The target is small ribosomal subunit protein bS6 from a Chloroflexota bacterium, possibly just one domain of it. The site spans a strand edge, the face of the sheet beside it, and neighbouring loop and helix residues.

Target sequence: MVVLDPNLDDAAIEAMNTRIQTLVTQRGGTIESVDAWGRRRLAYPIGRFRDGVYVLTRLRLPPGATVEIERALKLTESIIRHLLVRAVGLTPAPAAAASQE

Starting design, a 94-residue minibinder: GRPRYSAEDLRLMAREMIAAVGVDAEIEIGIRTDDDGRYELVAEIRARGRTRKIVALVSAKKDEPLSAELLQEKAPALADVIVALVEEDEEEDQ

Predicted starting complex, target first:
């Protein structure tokens, strides 16, 4: 899950999604789905930000890549919040999406 | 230097932040160590007849003191994900 700067326009959001996918694939990972949850209020504001653009990216990573991905996300200015989670009960997803993790 | 924290401090901060939001769900927060010795936050979420489990990667090694920056990053991030998940579940149940 990543939360993007709410001031990004649609083109910048798509560019950021592409950048995240490139980060993953360059480290031997694969993108299984990208699910845009849209603009939502933050439960805990970040500086002046009261909301963000929520994107759930489902991915498959080789062992050890998780730390590299987390570092890259932390250095990315337009990603105001991120959380790497195991794909276990995160959402009630269709069985096909869950079977690819 | 900055204060140093334990894994239990991170678990408690996450639990309190989630409780303060007041989501319509029973939420239990635990912490564990994976096979590589890294911490993981474990959330069990009970709402609307469902039970969900989220395992968030903290990446800090066992026996390393945690920084205030790490707590301030991971606890509110977990709270945000849980609130968003509960809200998505409510929308899907309508």
């Amino acid at each position: 899950m990543v939360v993007l700067d709410p001031n990004l326009d649609d083109a910048a959001i798509e560019a950021m999604n592409t950048r995240i996918q490139t980060l993953v694939t360059q480290r031997g990972g694969t993108i299984e789905s990208v699910d845009a949850w849209g603009r939502r209020r933050l439960a805990y504001p970040i500086g002046r930000f009261r909301d963000g653009v929520y994107v759930l990216t489902r991915l498959r990573l080789p062992p050890g890549a998780t730390v590299e991905i987390e570092r890259a996300l932390k250095l990315t200015e337009s990603i105001i919040r991120h959380l790497l989670v195991r794909a276990v009960g995160l959402t009630p997803a269709p069985a096909a999406a869950a079977s690819q993790e | 230097g900055r204060p140093r924290y334990s894994a239990e401090d991170l678990r408690l901060m996450a639990r309190e932040m989630i409780a303060a939001v007041g989501v319509d769900a029973e939420i239990e927060i635990g912490i564990r160590t994976d096979d590589d010795g890294r911490y993981e936050l474990v959330a069990e979420i009970r709402a609307r007849g469902r039970t969900r489990k989220i395992v968030a990667l903290v990446s800090a090694k066992k026996d390393e003191p945690l920084s205030a920056e790490l707590l301030q990053e991971k606890a509110p991030a977990l709270a945000d994900v849980i609130v968003a998940l509960v809200e998505e579940d409510e929308e899907e149940d309508q």

The binder's third strand pairs with the backbone of target Leu84 and Arg86. Its second helix lies across target Met1, Trp37, Tyr54 and Leu83, with acidic side chains meeting target Arg40 and Arg81. Both binder helices touch target Tyr44. All structures and binding effects here are computed, not measured. Each trial makes swaps in the template, the best binder so far.

## Trial 1

With p.Thr51Val and p.Pro76Glu, predicted binding is essentially unchanged, and the template stays. Binder position 51 has no lasting target contact either way. Glu76 keeps proline's contact with target Tyr44 and adds a salt bridge to target Arg81, while binder Val83 leaves target Ala43.

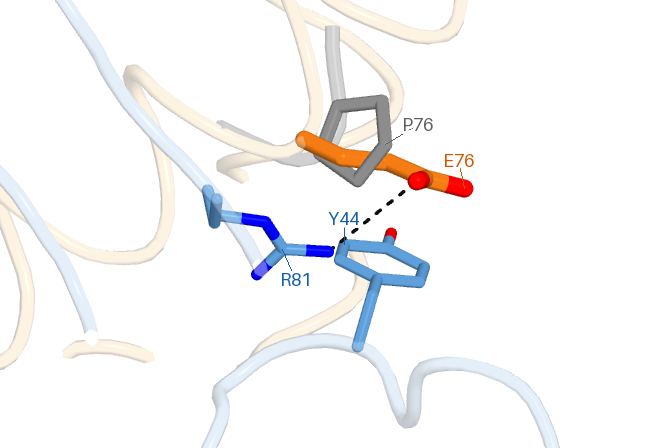
p.Pro76Glu beside target Tyr44 and Arg81, with the old side chain gray, the new one orange and target residues blue. Dashes in these pictures mark polar contacts in a single prediction; the text goes by what most predictions agree on, which may be fewer bonds.

## Trial 2

Combining p.Asp80Leu, p.Glu91His and p.Glu92Phe gives a large predicted loss, with no reliable placement of the binder. Its Asp80 hydrogen-bonds to the backbone of target Ala43 and Tyr44 and pairs with target Arg81; leucine can do neither, a likely cost. Binder Glu91's salt bridge to target Arg40 also goes, whereas Glu92 has no stable partner to lose.

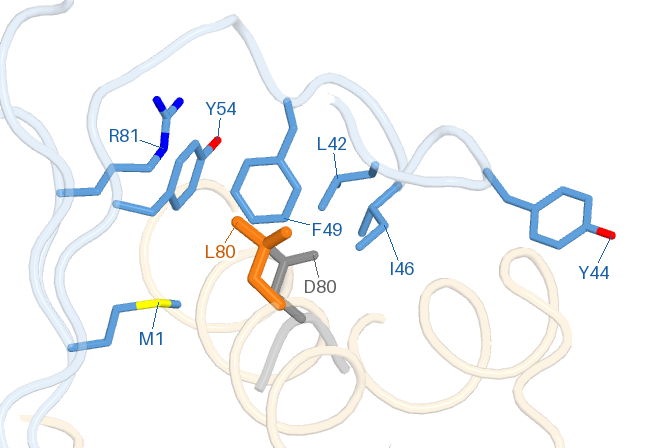
p.Asp80Leu among target Leu42, Tyr44, Tyr54 and Arg81.

## Trial 3

The swaps p.Glu73Arg, p.Ala79Gln and p.Leu85Val make a much poorer predicted binder, of uncertain pose. In the template, Glu73 sits near target Glu70 but pairs with target Lys74, so arginine could trade one repulsion for another. Binder Ala79 and Leu85 rest on target Tyr44 and Leu90 respectively, and changing their size may spoil the fit.

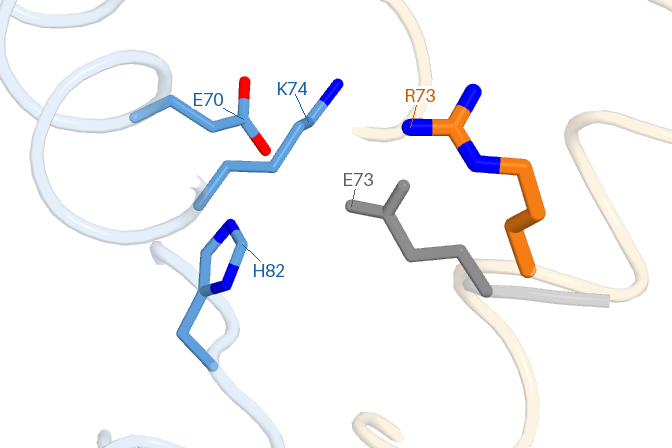
p.Glu73Arg near target Glu70, Lys74 and His82.

## Trial 4

After p.Met17Phe and p.Ala79Phe, the modelled interface deteriorates sharply and no dependable arrangement emerges. Both original binder residues lie against target Tyr44, with Met17 also making a backbone hydrogen bond to it. The added rings may crowd the tyrosine.

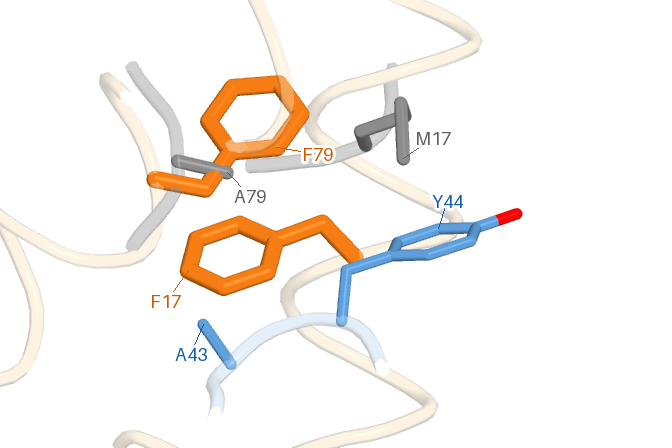
p.Met17Phe and p.Ala79Phe around target Ala43 and Tyr44.

## Trial 5

A design with p.Leu57Glu and p.Glu91Gln is far less likely to bind, by the model, which cannot settle its position. Binder Leu57 nestles against target Thr66 and Leu84 along the paired strands, where burying a charge is probably costly. Glutamine at binder position 91 also lacks the charge that attracts target Arg40.

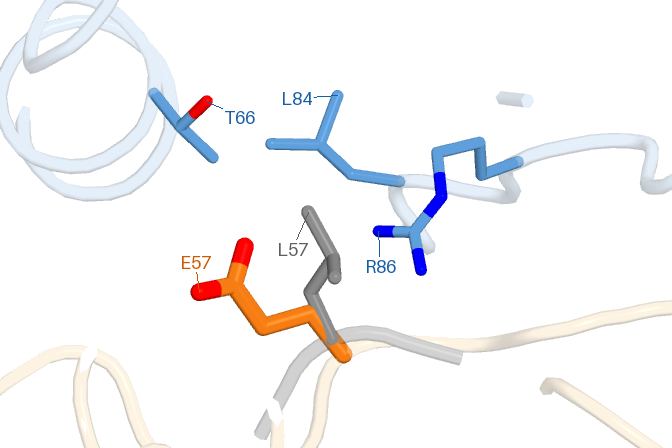
p.Leu57Glu beside target Thr66, Leu84 and Arg86.

## Trial 6

Together, p.Pro76Lys, p.Leu78Lys and p.Glu91Phe bring a steep predicted loss and leave the pose unresolved. The lysines replace nonpolar contacts with target Tyr44 and Leu83, and the phenylalanine removes a salt bridge to target Arg40. Extra positive charge plausibly suits this arginine-rich surface poorly.

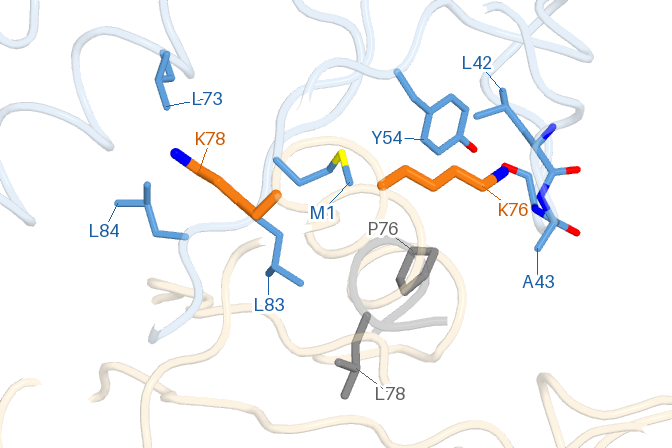
p.Pro76Lys and p.Leu78Lys, overlaid on the template's pose, near target Tyr44 and Leu83.

## Trial 7

The pair p.Val55Leu and p.Ala77Glu yields a far poorer predicted binder that docks without confidence. Binder Val55 makes backbone bonds with target Arg86, and leucine favors strands less than valine does. Binder Ala77 tucks against target Arg81 and Leu83, perhaps too closely for glutamate, despite the opposite charge nearby.

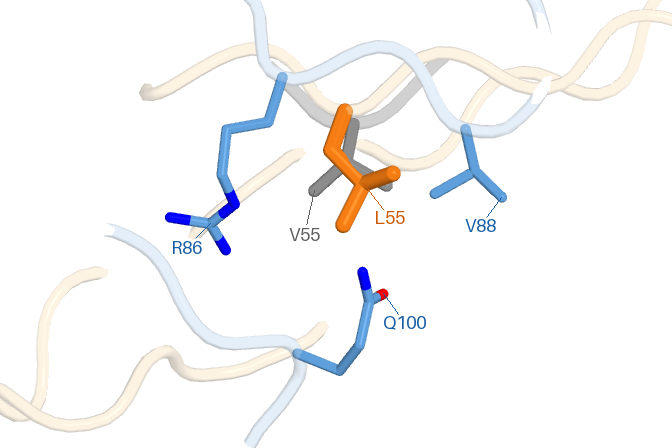
p.Val55Leu with target Arg86 and Val88.

## Trial 8

With p.Arg50Lys and p.Ala56Glu, the modelled interface deteriorates greatly, leaving no trustworthy complex. Binder Arg50 has no persistent target contact, and lysine keeps its charge. Suspicion falls more on replacing binder Ala56, which puts a larger, charged group against nonpolar target Leu83.

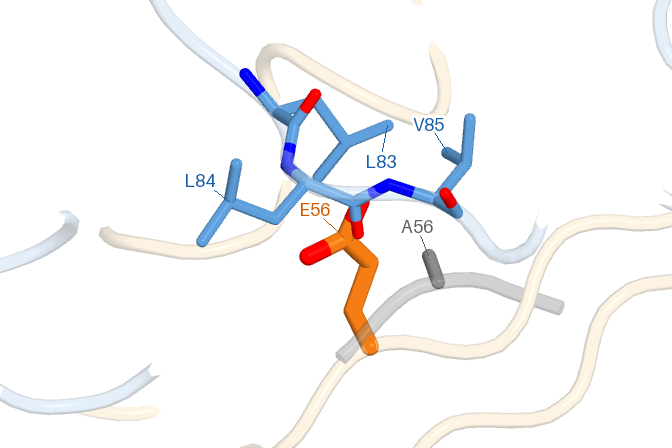
p.Ala56Glu, superposed on the template's pose, beside target Leu83, Leu84 and Val85.

## Trial 9

Introducing p.Glu40Gln, p.Pro76Gly and p.Glu91Gln causes a large predicted loss, and the binder's placement becomes doubtful. The glutamines give up salt bridges to target Arg86 and Arg40. Glycine has no side chain to lay on target Tyr44 and may loosen the binder's helix.

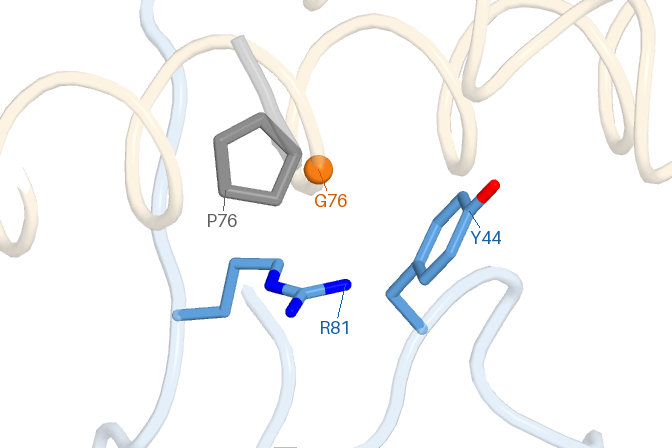
p.Pro76Gly near target Tyr44 and Arg81.

## Trial 10

The swaps p.Val21Tyr and p.Ala84Ile leave the design much less likely to bind, by the model, with no clear docking. Binder Val21 touches target Tyr44, and binder Ala84 fits against target Trp37 and Tyr54. Either spot may lack room for a larger side chain.

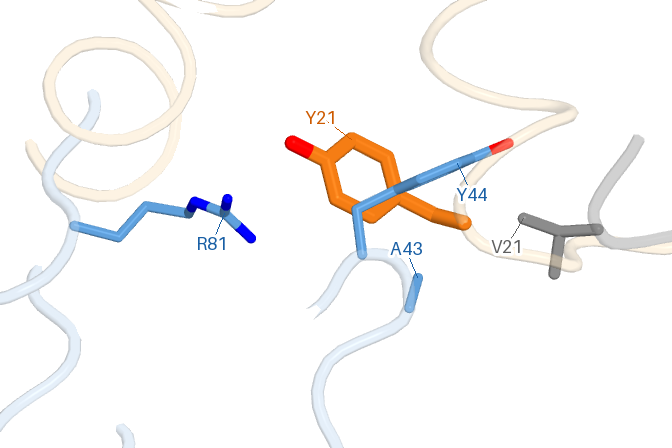
p.Val21Tyr, placed on the template's pose, near target Ala43, Tyr44 and Arg81.

## Trial 11

Combining p.Ser59Pro, p.Val81Phe and p.Glu88Arg gives a large predicted gain, and this design becomes the template. Binder Pro59 leans on target Glu70 in place of serine's hydrogen bond. Phe81 keeps valine's contacts with target Met1 and Leu83 and reaches Trp37 and Val85, apparently filling a hydrophobic patch more fully. Binder position 88 stays on target Trp37 but switches its salt bridge from Arg40 to Asp35. No swap can be credited alone.

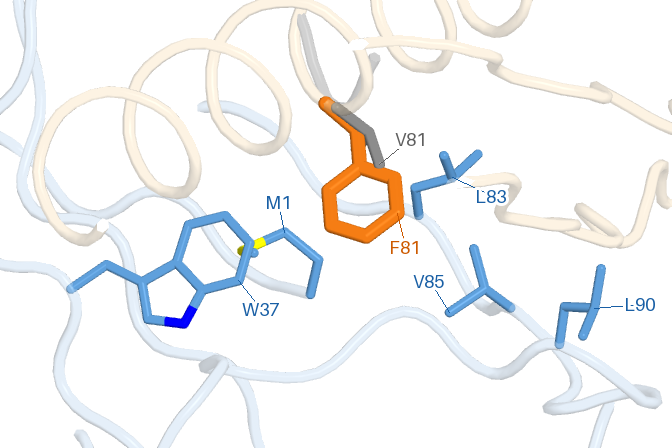
p.Val81Phe among target Met1, Trp37, Leu83, Val85 and Leu90.

## Trial 12

The pair p.Met17Leu and p.Phe81Leu makes a poorer predicted binder. Its Leu17 still touches target Tyr44, but the backbone hydrogen bond is gone, as is binder Val21's contact with that tyrosine. Binder Leu81 reaches target Leu90 but loses Leu83, suggesting that the ring spans this patch better.

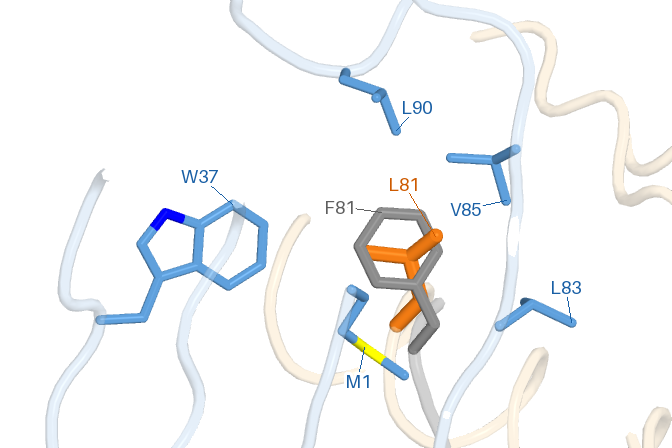
p.Phe81Leu against target Met1, Trp37, Leu83, Val85 and Leu90.

## Trial 13

With p.Ala20Leu and p.Leu57Phe, the modelled interface holds about level, so the template is kept. Binder position 20 only grazes target Tyr44 either way. Phe57 retains the backbone pairing and its contacts with target Thr66 and Leu84, exchanging Arg86 for Val67 and Glu70. This spot seems to accept either large nonpolar residue.

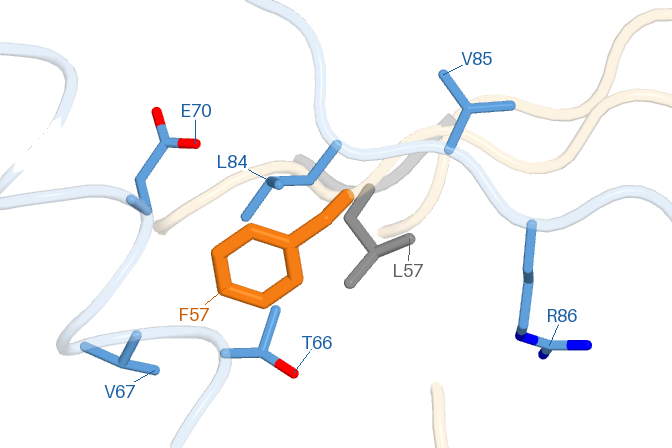
p.Leu57Phe near target Thr66, Val67, Glu70 and Leu84.

## Trial 14

Making p.Leu78Pro, p.Glu87Leu and p.Arg88Lys produces a heavy predicted loss and no credible pose. Proline replaces the leucine touching target Leu83 and may distort the binder's helix. Binder Leu87 cannot pair with target Arg40, and Lys88, though still positive, lacks arginine's flat group for lying against target Trp37.

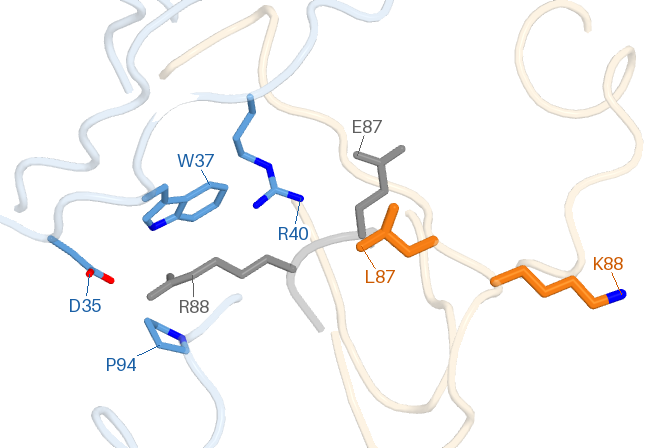
p.Arg88Lys and p.Glu87Leu, overlaid on the template's pose, near target Asp35, Trp37 and Arg40.

## Trial 15

After p.Arg50His and p.Pro59Ala, the design is less likely to bind, by the model. Neither residue at binder position 50 holds on to the target. Binder Ala59 loses proline's contact with target Glu70, although Ala60 picks it up, and binder Leu57 leaves target Thr66. Proline may help hold this end of the strand in place.

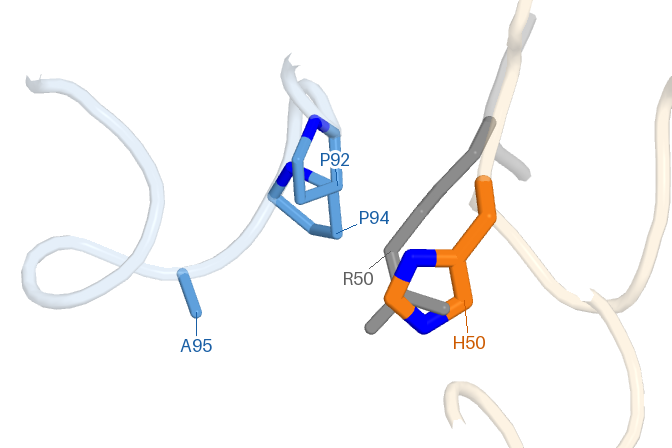
p.Arg50His near target Pro92, Pro94 and Ala95.

## Trial 16

The modelled interface deteriorates markedly with p.Val21Ile, p.Arg52Tyr and p.Glu87Gln. Binder Ile21 loses target Tyr44, as does Met17, though binder Glu16 gains a hydrogen bond to it. Binder Gln87 only brushes target Arg40, where glutamate forms a salt bridge. Position 52 skims the target's Thr91 loop before and after, so the other swaps seem likelier causes.

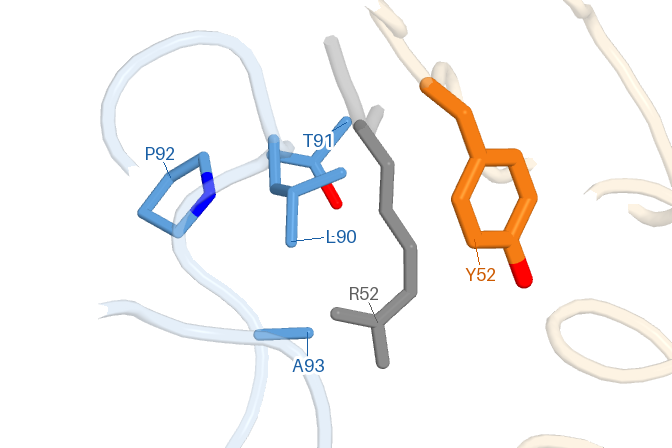
p.Arg52Tyr beside target Leu90, Thr91 and Pro92.

## Trial 17

Together, p.Ala56Met, p.Glu73Ser and p.Leu78Phe give a much poorer predicted binder. Its Met56 still meets target Leu83, but Phe78 hardly does, and Ser73 drops both the salt bridge to target Lys74 and the repulsion from Glu70. Binder Leu57 loses its backbone bonding to target Leu84, suggesting that methionine's bulk pries the strands apart.

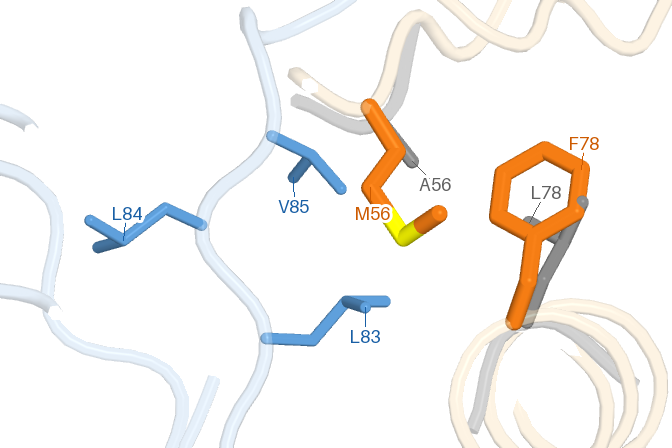
p.Ala56Met and p.Leu78Phe near target Leu83, Leu84 and Val85.

## Trial 18

A predicted loss follows p.Pro59Ala and p.Leu85Arg. Binder Ala59 again fails to hold target Glu70. Binder Arg85 keeps leucine's contact with target Trp37 but brings charge beside the hydrophobic patch, and binder Phe81 loses target Leu83. Both designs with Ala59 fare worse, which points toward proline without isolating it.

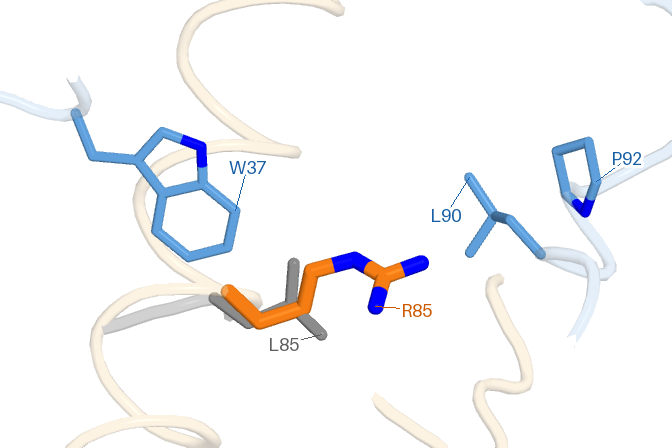
p.Leu85Arg near target Trp37, Leu90 and Pro92.

## Trial 19

With p.Pro76Glu and p.Leu78Phe, the modelled interface improves, and both swaps are carried forward. Binder Glu76 stays on target Tyr44 and adds a salt bridge to target Arg81. Phe78 has only a glancing contact with target Leu83, less than leucine's. The salt bridge may help, but it brought no net gain in trial 1, so contacts do not fully explain the result.

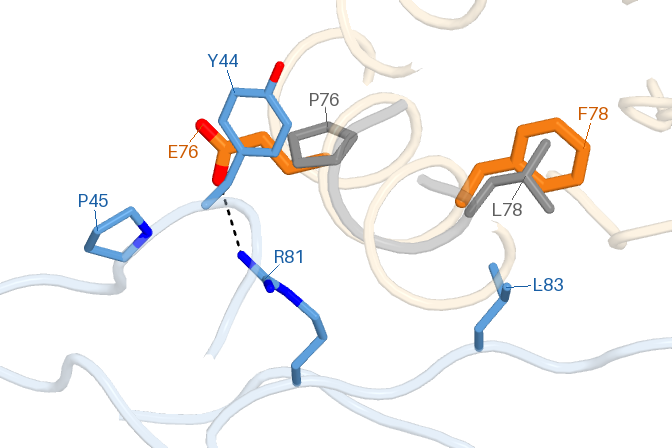
p.Pro76Glu and p.Leu78Phe with target Tyr44, Pro45, Arg81 and Leu83.

## The resulting design

The best design overall carries p.Ser59Pro, p.Pro76Glu, p.Leu78Phe, p.Val81Phe and p.Glu88Arg. It is a far better predicted binder than the start, with a confidently modelled interface.

Its sequence: GRPRYSAEDLRLMAREMIAAVGVDAEIEIGIRTDDDGRYELVAEIRARGRTRKIVALVPAKKDEPLSAELLQEKAEAFADFIVALVERDEEEDQ

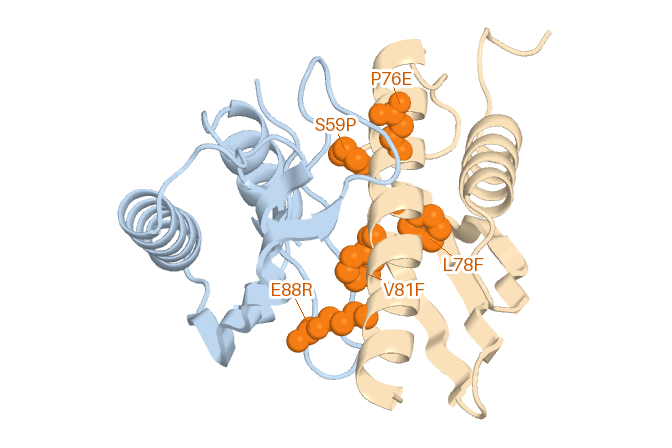
The whole final complex, with the target pale blue, the binder pale orange and side chains that differ from the start as orange spheres.

## What the target wants

Because every trial combines swaps, preferences at single positions are inferences. The predictions favor a binder strand paired with target Leu84 and Arg86, with valine at 55, a small alanine at 56, leucine or phenylalanine at 57, and proline in the following loop at 59.

On the binder's helix, they favor phenylalanine at 81 over target Met1, Trp37, Leu83 and Val85, with alanines at the close approaches 77, 79 and 84. Binder Met17 and Val21 cover target Tyr44. Acidic residues face the target's arginines: Glu40 to Arg86, Glu76 and Asp80 to Arg81, and Glu87 and Glu91 to Arg40. Binder Arg88 complements target Asp35.

The predictions argue against removing those acids, enlarging the alanines, crowding target Tyr44, burying charge at binder position 56 or 57, and putting proline at binder position 78.